The target was a DUF1330 domain-containing protein from Actinomycetota. The site was a helical stretch rich in aspartates, together with the neighbouring strands, where helix and sheet enclosed a hydrophobic pocket.

Target sequence: MPEPQKPLHLCCLLWAHDDTADALTRYEDTVLDLLAEHGGAVVSRVIGAGHDGTPHEVQILSMADRDALDAYLADPRRVALADERDRTIARTDVFEVDIRTGGTSSL

Starting nanobody: EVQLVESGGGLVQPGGSLTLSCAASGFTFSDYNMAWYRQAPGKKRELVAYITVKGLTTYMKSVKGRFTISRDNAKNSVYLQMNSLRAEDTAVYYCAADQDWKPKRYWGQGTLVTVSS

Predicted complex (target, then binder):
Amino acid sequence: MPEPQKPLHLCCLLWAHDDTADALTRYEDTVLDLLAEHGGAVVSRVIGAGHDGTPHEVQILSMADRDALDAYLADPRRVALADERDRTIARTDVFEVDIRTGGTSSL
Amino acid sequence: EVQLVESGGGLVQPGGSLTLSCAASGFTFSDYNMAWYRQAPGKKRELVAYITVKGLTTYMKSVKGRFTISRDNAKNSVYLQMNSLRAEDTAVYYCAADQDWKPKRYWGQGTLVTVSS
């Protein structure tokens, strides 16, 4: 019997080139909109100033499974935007995570 | 040192066929997605065909059904079979390599394909 499948969760850290932070965000707006068509979603997305080596964006993404992720990464609409990706993003780190729901801090 | 070397370009008549090859070195070829791009005079460079490390393929609309991308990991090579060539396919064709999520691509020097009567 197949086990119930747990969604795949990814943490994505993104650094812009000099003066490309707004363009990075617009590129990410475009490609992240494709996630829903592949059984994925943005769980959380935060944007910082990128000071002191911190990333410009931190994204927590959910995908139904590895096959869904592979299909997203190969989506021709995403692949066709590689020039804009490379122009705006200097570095990307991506890794699998588990999401924990936090308790209330009363301590 | 990363190198991508295209070959197989040339002059061909409309309706003809041509096979482009790209030989790769300087990286673990089986870990990279591979692509063909083209740039016609006065136009921006555009994706033609893409093949992932797992062999999933995608094509631009105007070449789908006429062009086939394939890879041979044992030969560190990617190919573009171009059939039913049209004048609008005239361009410099570039081989490229990327990895998922990474914002850097490696590029070949390009090979010219001219489709003319």

Every structure and every effect on binding described here was computed by a predictive model, and none was measured. Numbering runs sequentially along each chain and follows no antibody scheme.

At the start, the binder's CDR3 placed Trp101 among target Leu10, Leu69, Leu73 and Val94, and Arg105 beside target Asp83 and Asp86. In CDR2, Lys54 paired with target Asp70 and Tyr50 rested on target Val79. The framework added Leu47 against the same valine and Arg45 against target Asp83. Each step was compared with the parent, the best design up to that point.

The first step was R105Q. The binder's arginine had formed salt bridges to target Asp83 and Asp86 and a hydrogen bond to the Ala82 backbone, while lying near the like-charged Arg85. Predicted binding was essentially unchanged, and the parent stayed. Glutamine made no lasting contact, but the binder's Lys104 backbone now bonded to target Asp86, which, with less repulsion, may have compensated.

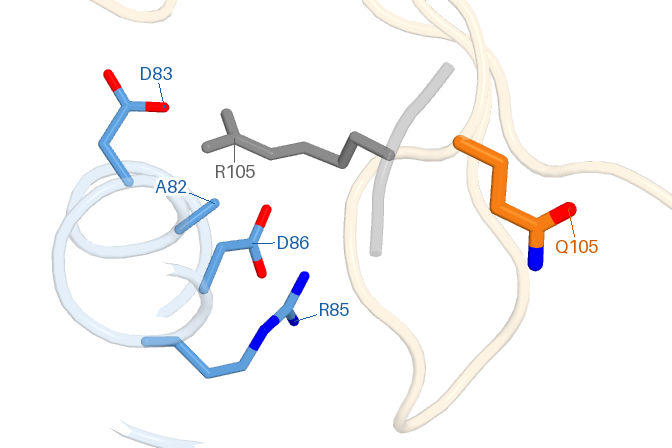
R105Q near target Ala82, Asp83, Arg85 and Asp86, with the old side chain gray, the new one orange and target residues blue. Dashes in these pictures mark polar contacts in a single prediction; the text counts only contacts that most of the models share.

Y50E replaced the CDR2 tyrosine lying on target Val79. It was predicted to diminish binding sharply. The nanobody could no longer be placed reliably, plausibly because a carboxylate is a poor substitute for a ring against a nonpolar side chain.

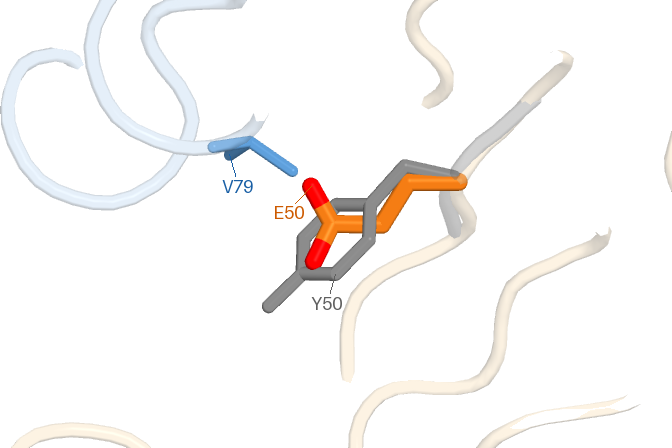
Y50E laid onto the parent's pose, beside target Val79.

Y50G/K102S removed that ring and shortened a CDR3 lysine that grazed target Arg85, Asp86 and Thr92. A large predicted loss followed, with no dependable binding geometry. The tyrosine was the likelier cause, given its closer contact, although the substitutions were not separated.

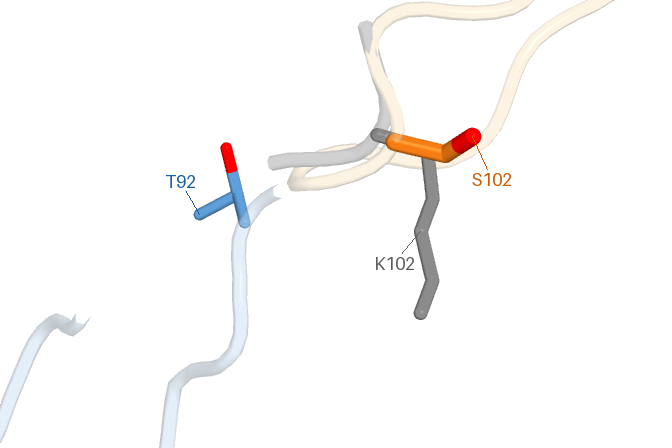
K102S beside target Thr92.

D98E lengthened a CDR3 aspartate that only just reached target Arg85. This was predicted to boost binding, and the variant became the parent. Glu98 formed a salt bridge with that arginine, so one extra methylene apparently brought the same charge within pairing distance.

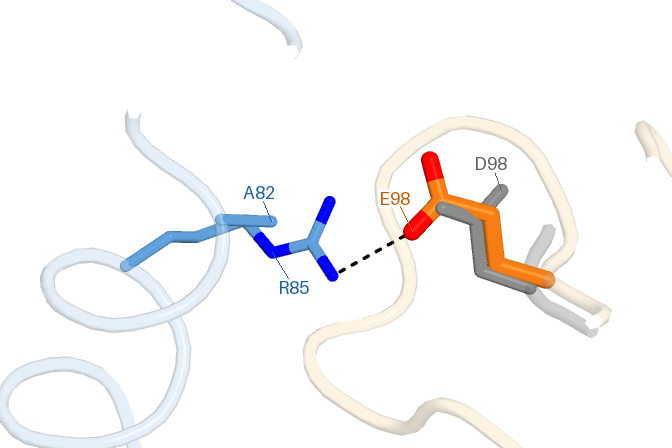
D98E with target Ala82 and Arg85.

Next came Y50K/T52D/T58S/R105Y. In CDR2, Tyr50 had covered target Ala74 and Val79, Thr52 had brushed target Ala74, and Thr58 had met target Pro76; the binder's Arg105 had held its aspartate pair. The predicted loss was large. No convincing complex emerged to explain it, though losing the tyrosine was again a reasonable suspect.

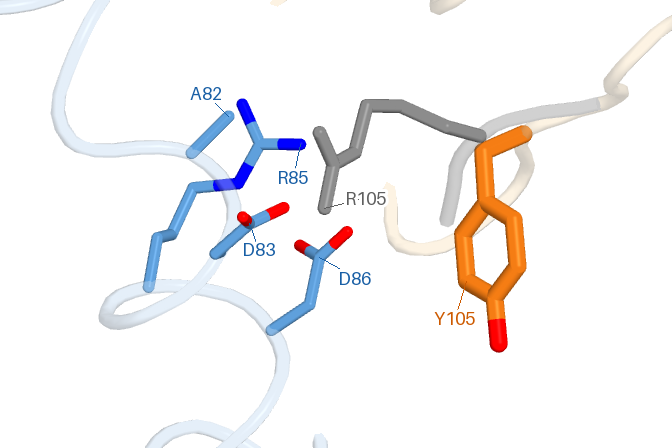
R105Y superimposed on the parent's pose, with target Ala82, Asp83, Arg85 and Asp86.

L56H changed a CDR2 leucine resting on target Ala74, and was predicted to diminish binding greatly. Histidine lay against target Ala71 instead. Elsewhere, despite some new contacts, binder Leu47 lost target Ala80 and binder Trp101 lost target Cys12, suggesting that the rigid, more polar ring disturbed the seating of the whole interface.

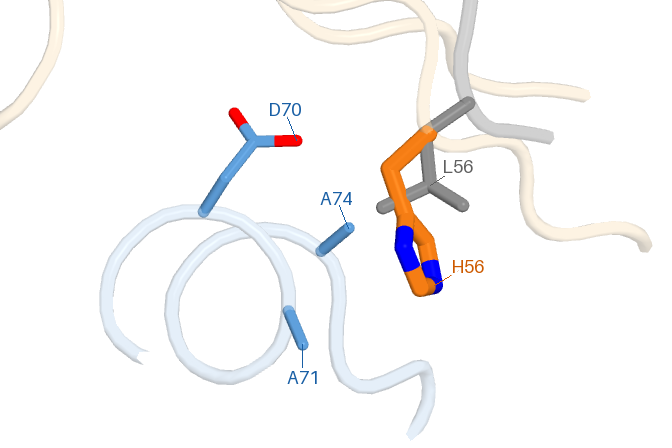
L56H with target Asp70, Ala71 and Ala74.

Y50Q/T58I altered the binder's tyrosine over target Ala74 and Val79 and its threonine on target Pro76. The result was another large predicted loss, with the nanobody's placement uncertain. Glutamine is neutral, so the recurring trouble at position 50 looked more like a missing ring than an unwelcome charge.

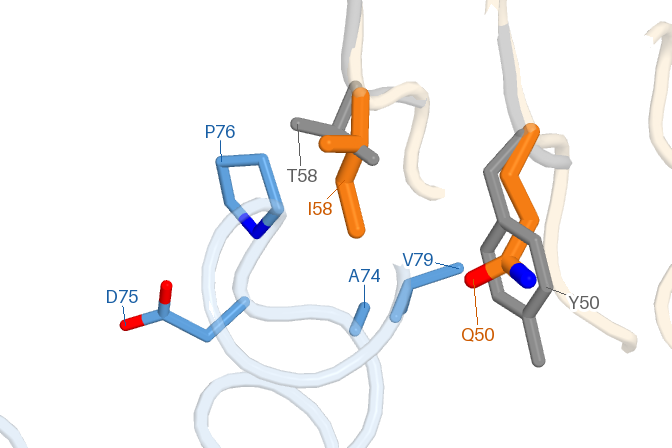
T58I and Y50Q laid onto the parent's pose, with target Ala74, Asp75, Pro76 and Val79.

T52Y/P103N replaced the threonine skimming target Ala74 and the CDR3 proline against target Ile89. Together they were predicted to diminish binding severely. There was no trustworthy pose to inspect, but tyrosine may have crowded the helix, or removing proline may have loosened CDR3.

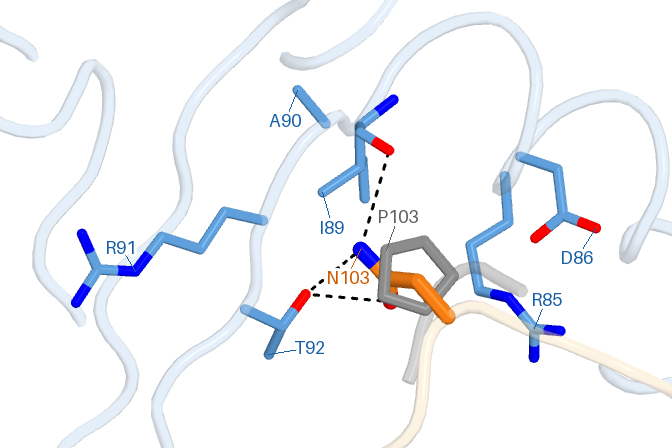
P103N with target Arg85, Asp86, Ile89, Ala90, Arg91 and Thr92.

L56W returned to the leucine on target Ala74. The predicted loss was again large. Like histidine, tryptophan moved to target Ala71, and binder Leu47 left target Ala80. That two rings of different polarity behaved alike pointed to shape as the problem.

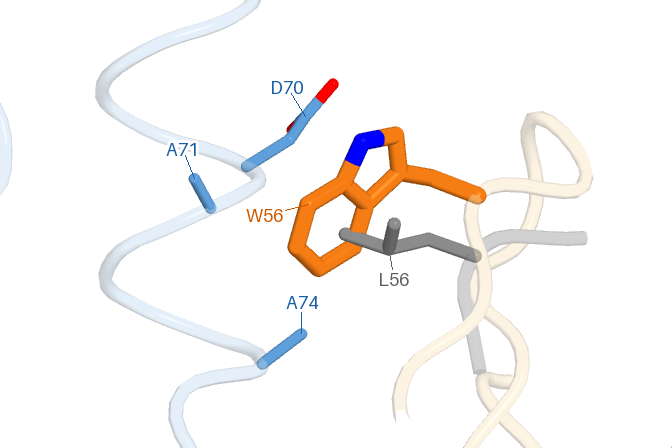
L56W with target Asp70, Ala71 and Ala74.

T58S/K104G trimmed the threonine on target Pro76 and a CDR3 lysine at the fringe of target Arg85 and Asp86. The pair gave a predicted gain and was carried forward. Binder Ser58 kept the proline contact and added a hydrogen bond to the target's Ala74 backbone, while the binder's Gly104 backbone bonded to target Asp86. Smaller residues probably let both loops settle closer, but either could have supplied the gain.

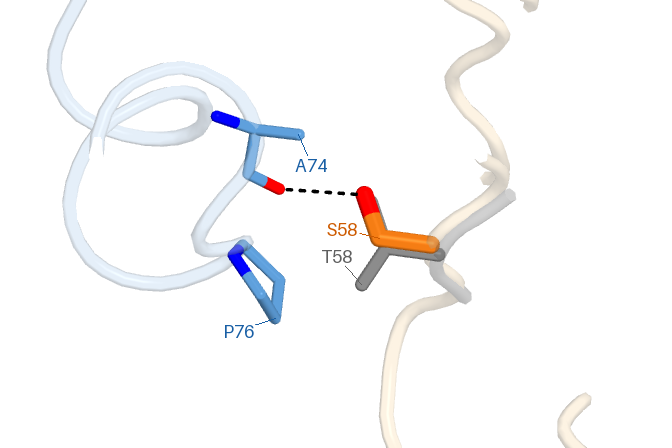
T58S with target Ala74 and Pro76.

Y50W/W101Y exchanged two binder aromatics. The tyrosine had covered target Ala74 and Val79; the tryptophan had filled the pocket of target Leu10, Cys12, Leu69, Leu73 and Val94, its backbone bonded to target Thr92. The swap was predicted to diminish binding strongly. Trp50 kept its predecessor's partners, but Tyr101 reached only target Leu73 and Val94, and binder Ser58 lost its hydrogen bond. An underfilled pocket was a likely cause, perhaps compounded by extra bulk in CDR2.

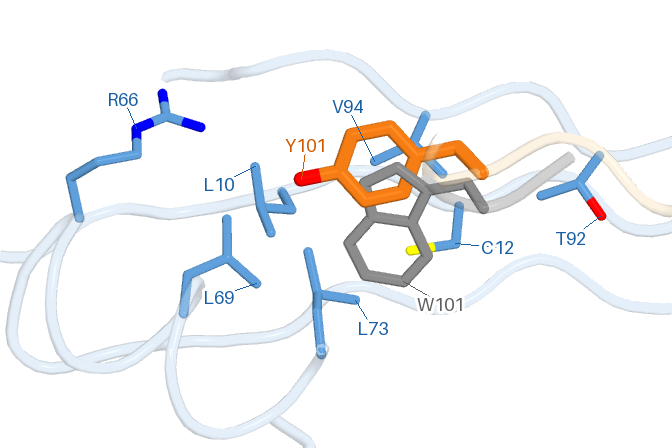
W101Y with target Leu10, Cys12, Arg66, Leu69, Leu73, Thr92 and Val94.

Y50F/S58L/G104N/R105E changed two CDR2 residues on target Ala74, Pro76 and Val79, and two CDR3 residues bonded to target Asp86. This brought a large predicted loss. The nanobody adopted a different pose, with its Phe50 on target Ala74, Asp75 and Pro76, its Leu58 on target His38, and neither new CDR3 residue steadily engaged. Glutamate facing the target's aspartates may have driven the move, so phenylalanine could not be judged alone.

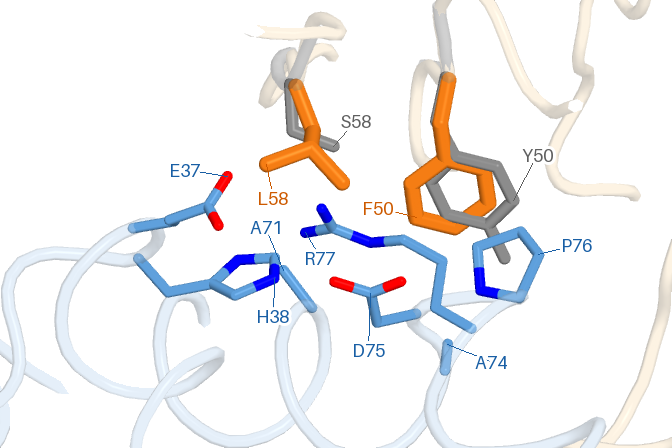
Y50F and S58L with the old binder laid onto the new pose, near target His38, Ala74, Asp75 and Pro76.

L56R/T57P/W101F/G104K involved the leucine now on target Asp70 and Ala74, a threonine with no stable partner, the pocket tryptophan, and the glycine bonded to target Asp86. Predicted binding held level, and the parent was retained. Binder Phe101 kept most of the pocket contacts, and Arg56 took over the salt bridge to target Asp70 from binder Lys54, while Lys104 lacked glycine's backbone bond. Gains and losses may have cancelled.

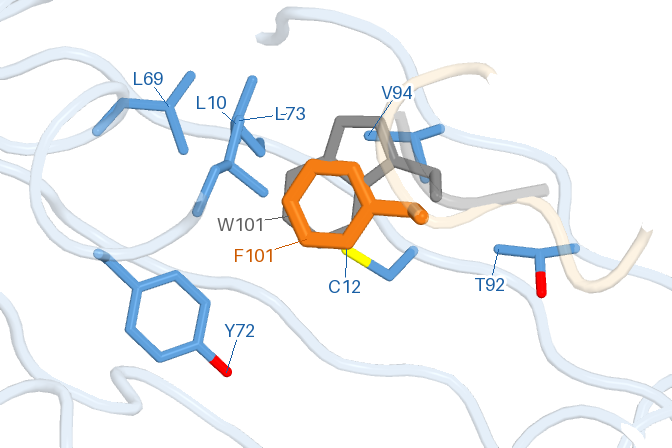
W101F among target Leu10, Cys12, Leu69, Tyr72, Leu73, Thr92 and Val94.

K54R replaced the lysine paired with target Asp70. It made no appreciable difference to predicted binding and was not kept. Arginine bridged both target Asp67 and Asp70, but an additional ion pair may be worth little where water competes for the charges.

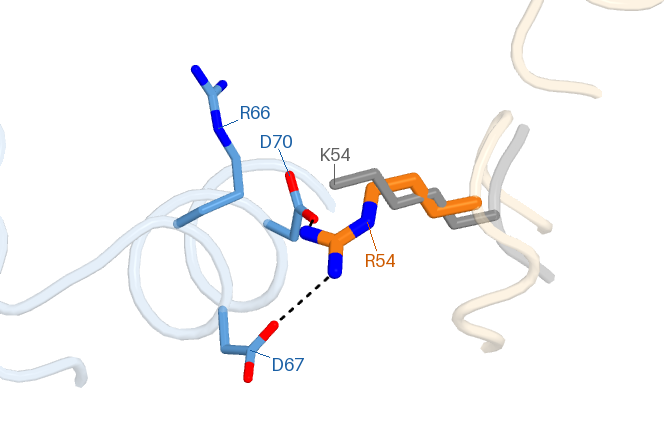
K54R with target Arg66, Asp67 and Asp70.

Y59I/W101Y/P103D/R105W altered a tyrosine at the edge of target Pro76, the pocket tryptophan, the proline on target Ile89 and Arg91, and the arginine on target Asp83 and Asp86. The predicted loss was steep. Binder Trp105 spread over target Val79, Ala82 and Asp86, but the binder's Tyr101 fell short of target Leu10 and Cys12, its Asp103 scarcely made contact, and its Glu98 lost the salt bridge. Among several possible causes, the pocket again seemed unsuited to tyrosine's hydroxyl.

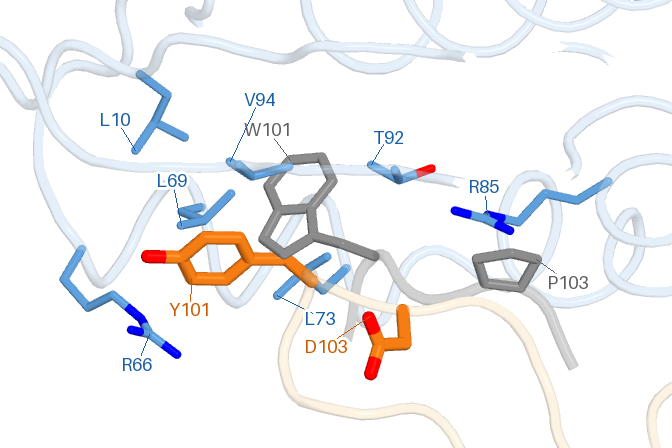
W101Y and P103D with target Leu10, Leu69, Leu73, Arg85, Thr92 and Val94.

S58D/D100E changed the serine bonded to the target's Ala74 backbone and the CDR3 aspartate against target Leu73. It was predicted to diminish binding. Both new residues kept nonpolar contacts, but binder Asp58 lost the hydrogen bond, as expected if a donor was needed there. Binder Glu100 also approached target Asp70, probably adding repulsion.

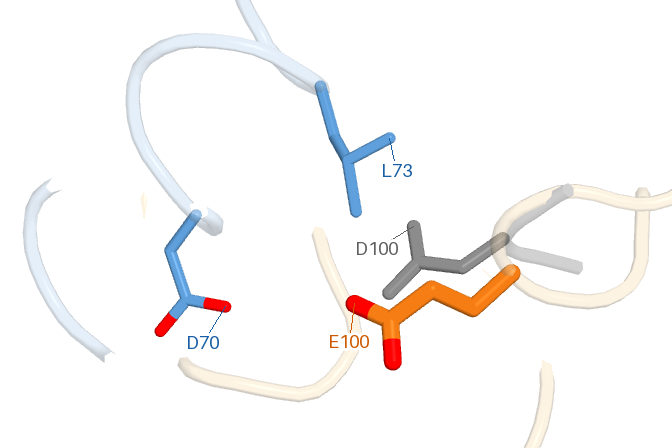
D100E with target Asp70 and Leu73.

K54R/L56S/D100P/W101F replaced the lysine on target Asp70, the leucine on target Asp70 and Ala74, the aspartate on target Leu73, and the pocket tryptophan. The combination was predicted to boost binding and became the parent. Binder Arg54 paired with target Asp67, binder Ser56 and Thr52 hydrogen-bonded to target Asp70, and binder Tyr50 bonded to target Arg78. In CDR3, Pro100 made only glancing contact, while Phe101 reached target Leu61 but gave up target Cys12 and the bond to Thr92. Since K54R alone had been neutral, the gain probably involved the new polar network, a stiffer and less acidic CDR3, or the altered pocket fit.

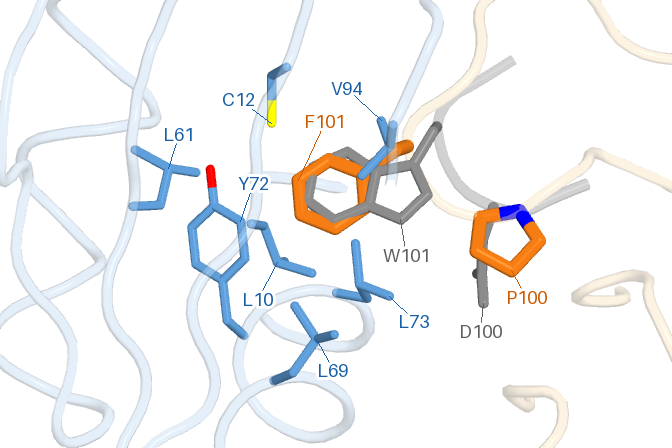
W101F and D100P with target Leu10, Cys12, Leu61, Leu69, Tyr72, Leu73 and Val94.

R54D/G104D changed the arginine paired with target Asp67 and the glycine bonded to target Asp86. A large predicted loss resulted. The salt bridge disappeared and, although the backbone bond survived, the new carboxylates sat beside target Asp70 and Asp86. Repulsion at one or both places was the simplest explanation.

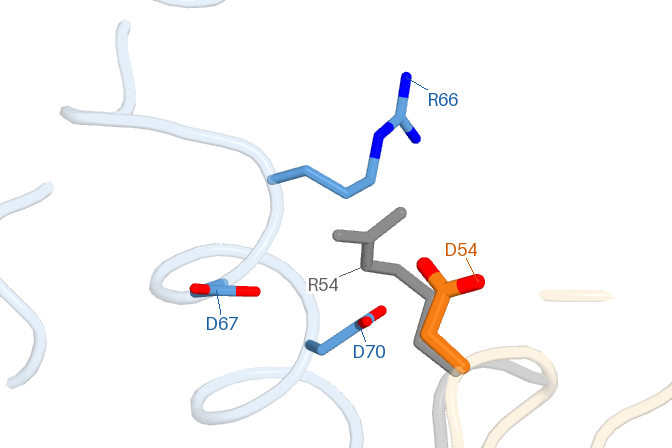
R54D with target Arg66, Asp67 and Asp70.

The best design overall therefore carried K54R/L56S/T58S/D98E/D100P/W101F/K104G. It showed a large predicted gain over the start, and its interface was modelled with confidence.

Final nanobody: EVQLVESGGGLVQPGGSLTLSCAASGFTFSDYNMAWYRQAPGKKRELVAYITVRGSTSYMKSVKGRFTISRDNAKNSVYLQMNSLRAEDTAVYYCAAEQPFKPGRYWGQGTLVTVSS

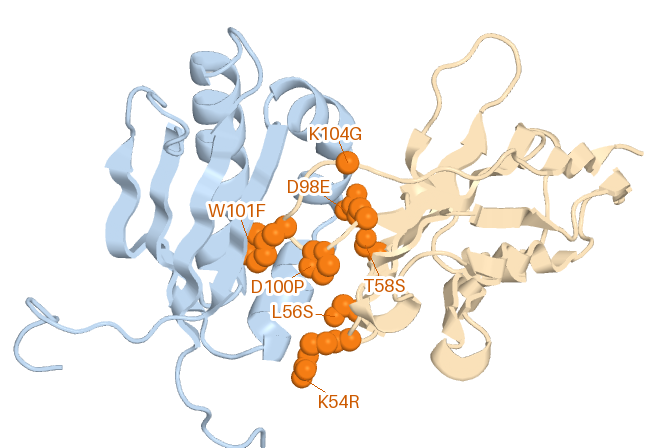
The final complex, with the target pale blue, the binder pale orange and side chains that differ from the start as orange spheres.

Against this target, the predictions favored two aromatic anchors on the binder. One was tryptophan or phenylalanine at position 101, in the pocket around target Leu10, Leu69, Leu73 and Val94. The other was Tyr50, over target Ala74 and Val79; every variant lacking it suffered a large predicted loss, though only glutamate was tried alone.

Around these anchors, they favored glutamate at binder position 98, long enough to reach target Arg85, and a positive residue at 54 facing target Asp67 and Asp70. On the evidence of combined substitutions, they also favored small hydrogen-bond donors at 56 and 58, glycine at 104, and prolines at 100 and 103. The binder's Arg105, for all its salt bridges, could give way to glutamine. The things to avoid were histidine or tryptophan at 56, probably tyrosine at 101, and new acidic side chains facing target Asp70, Asp83 or Asp86.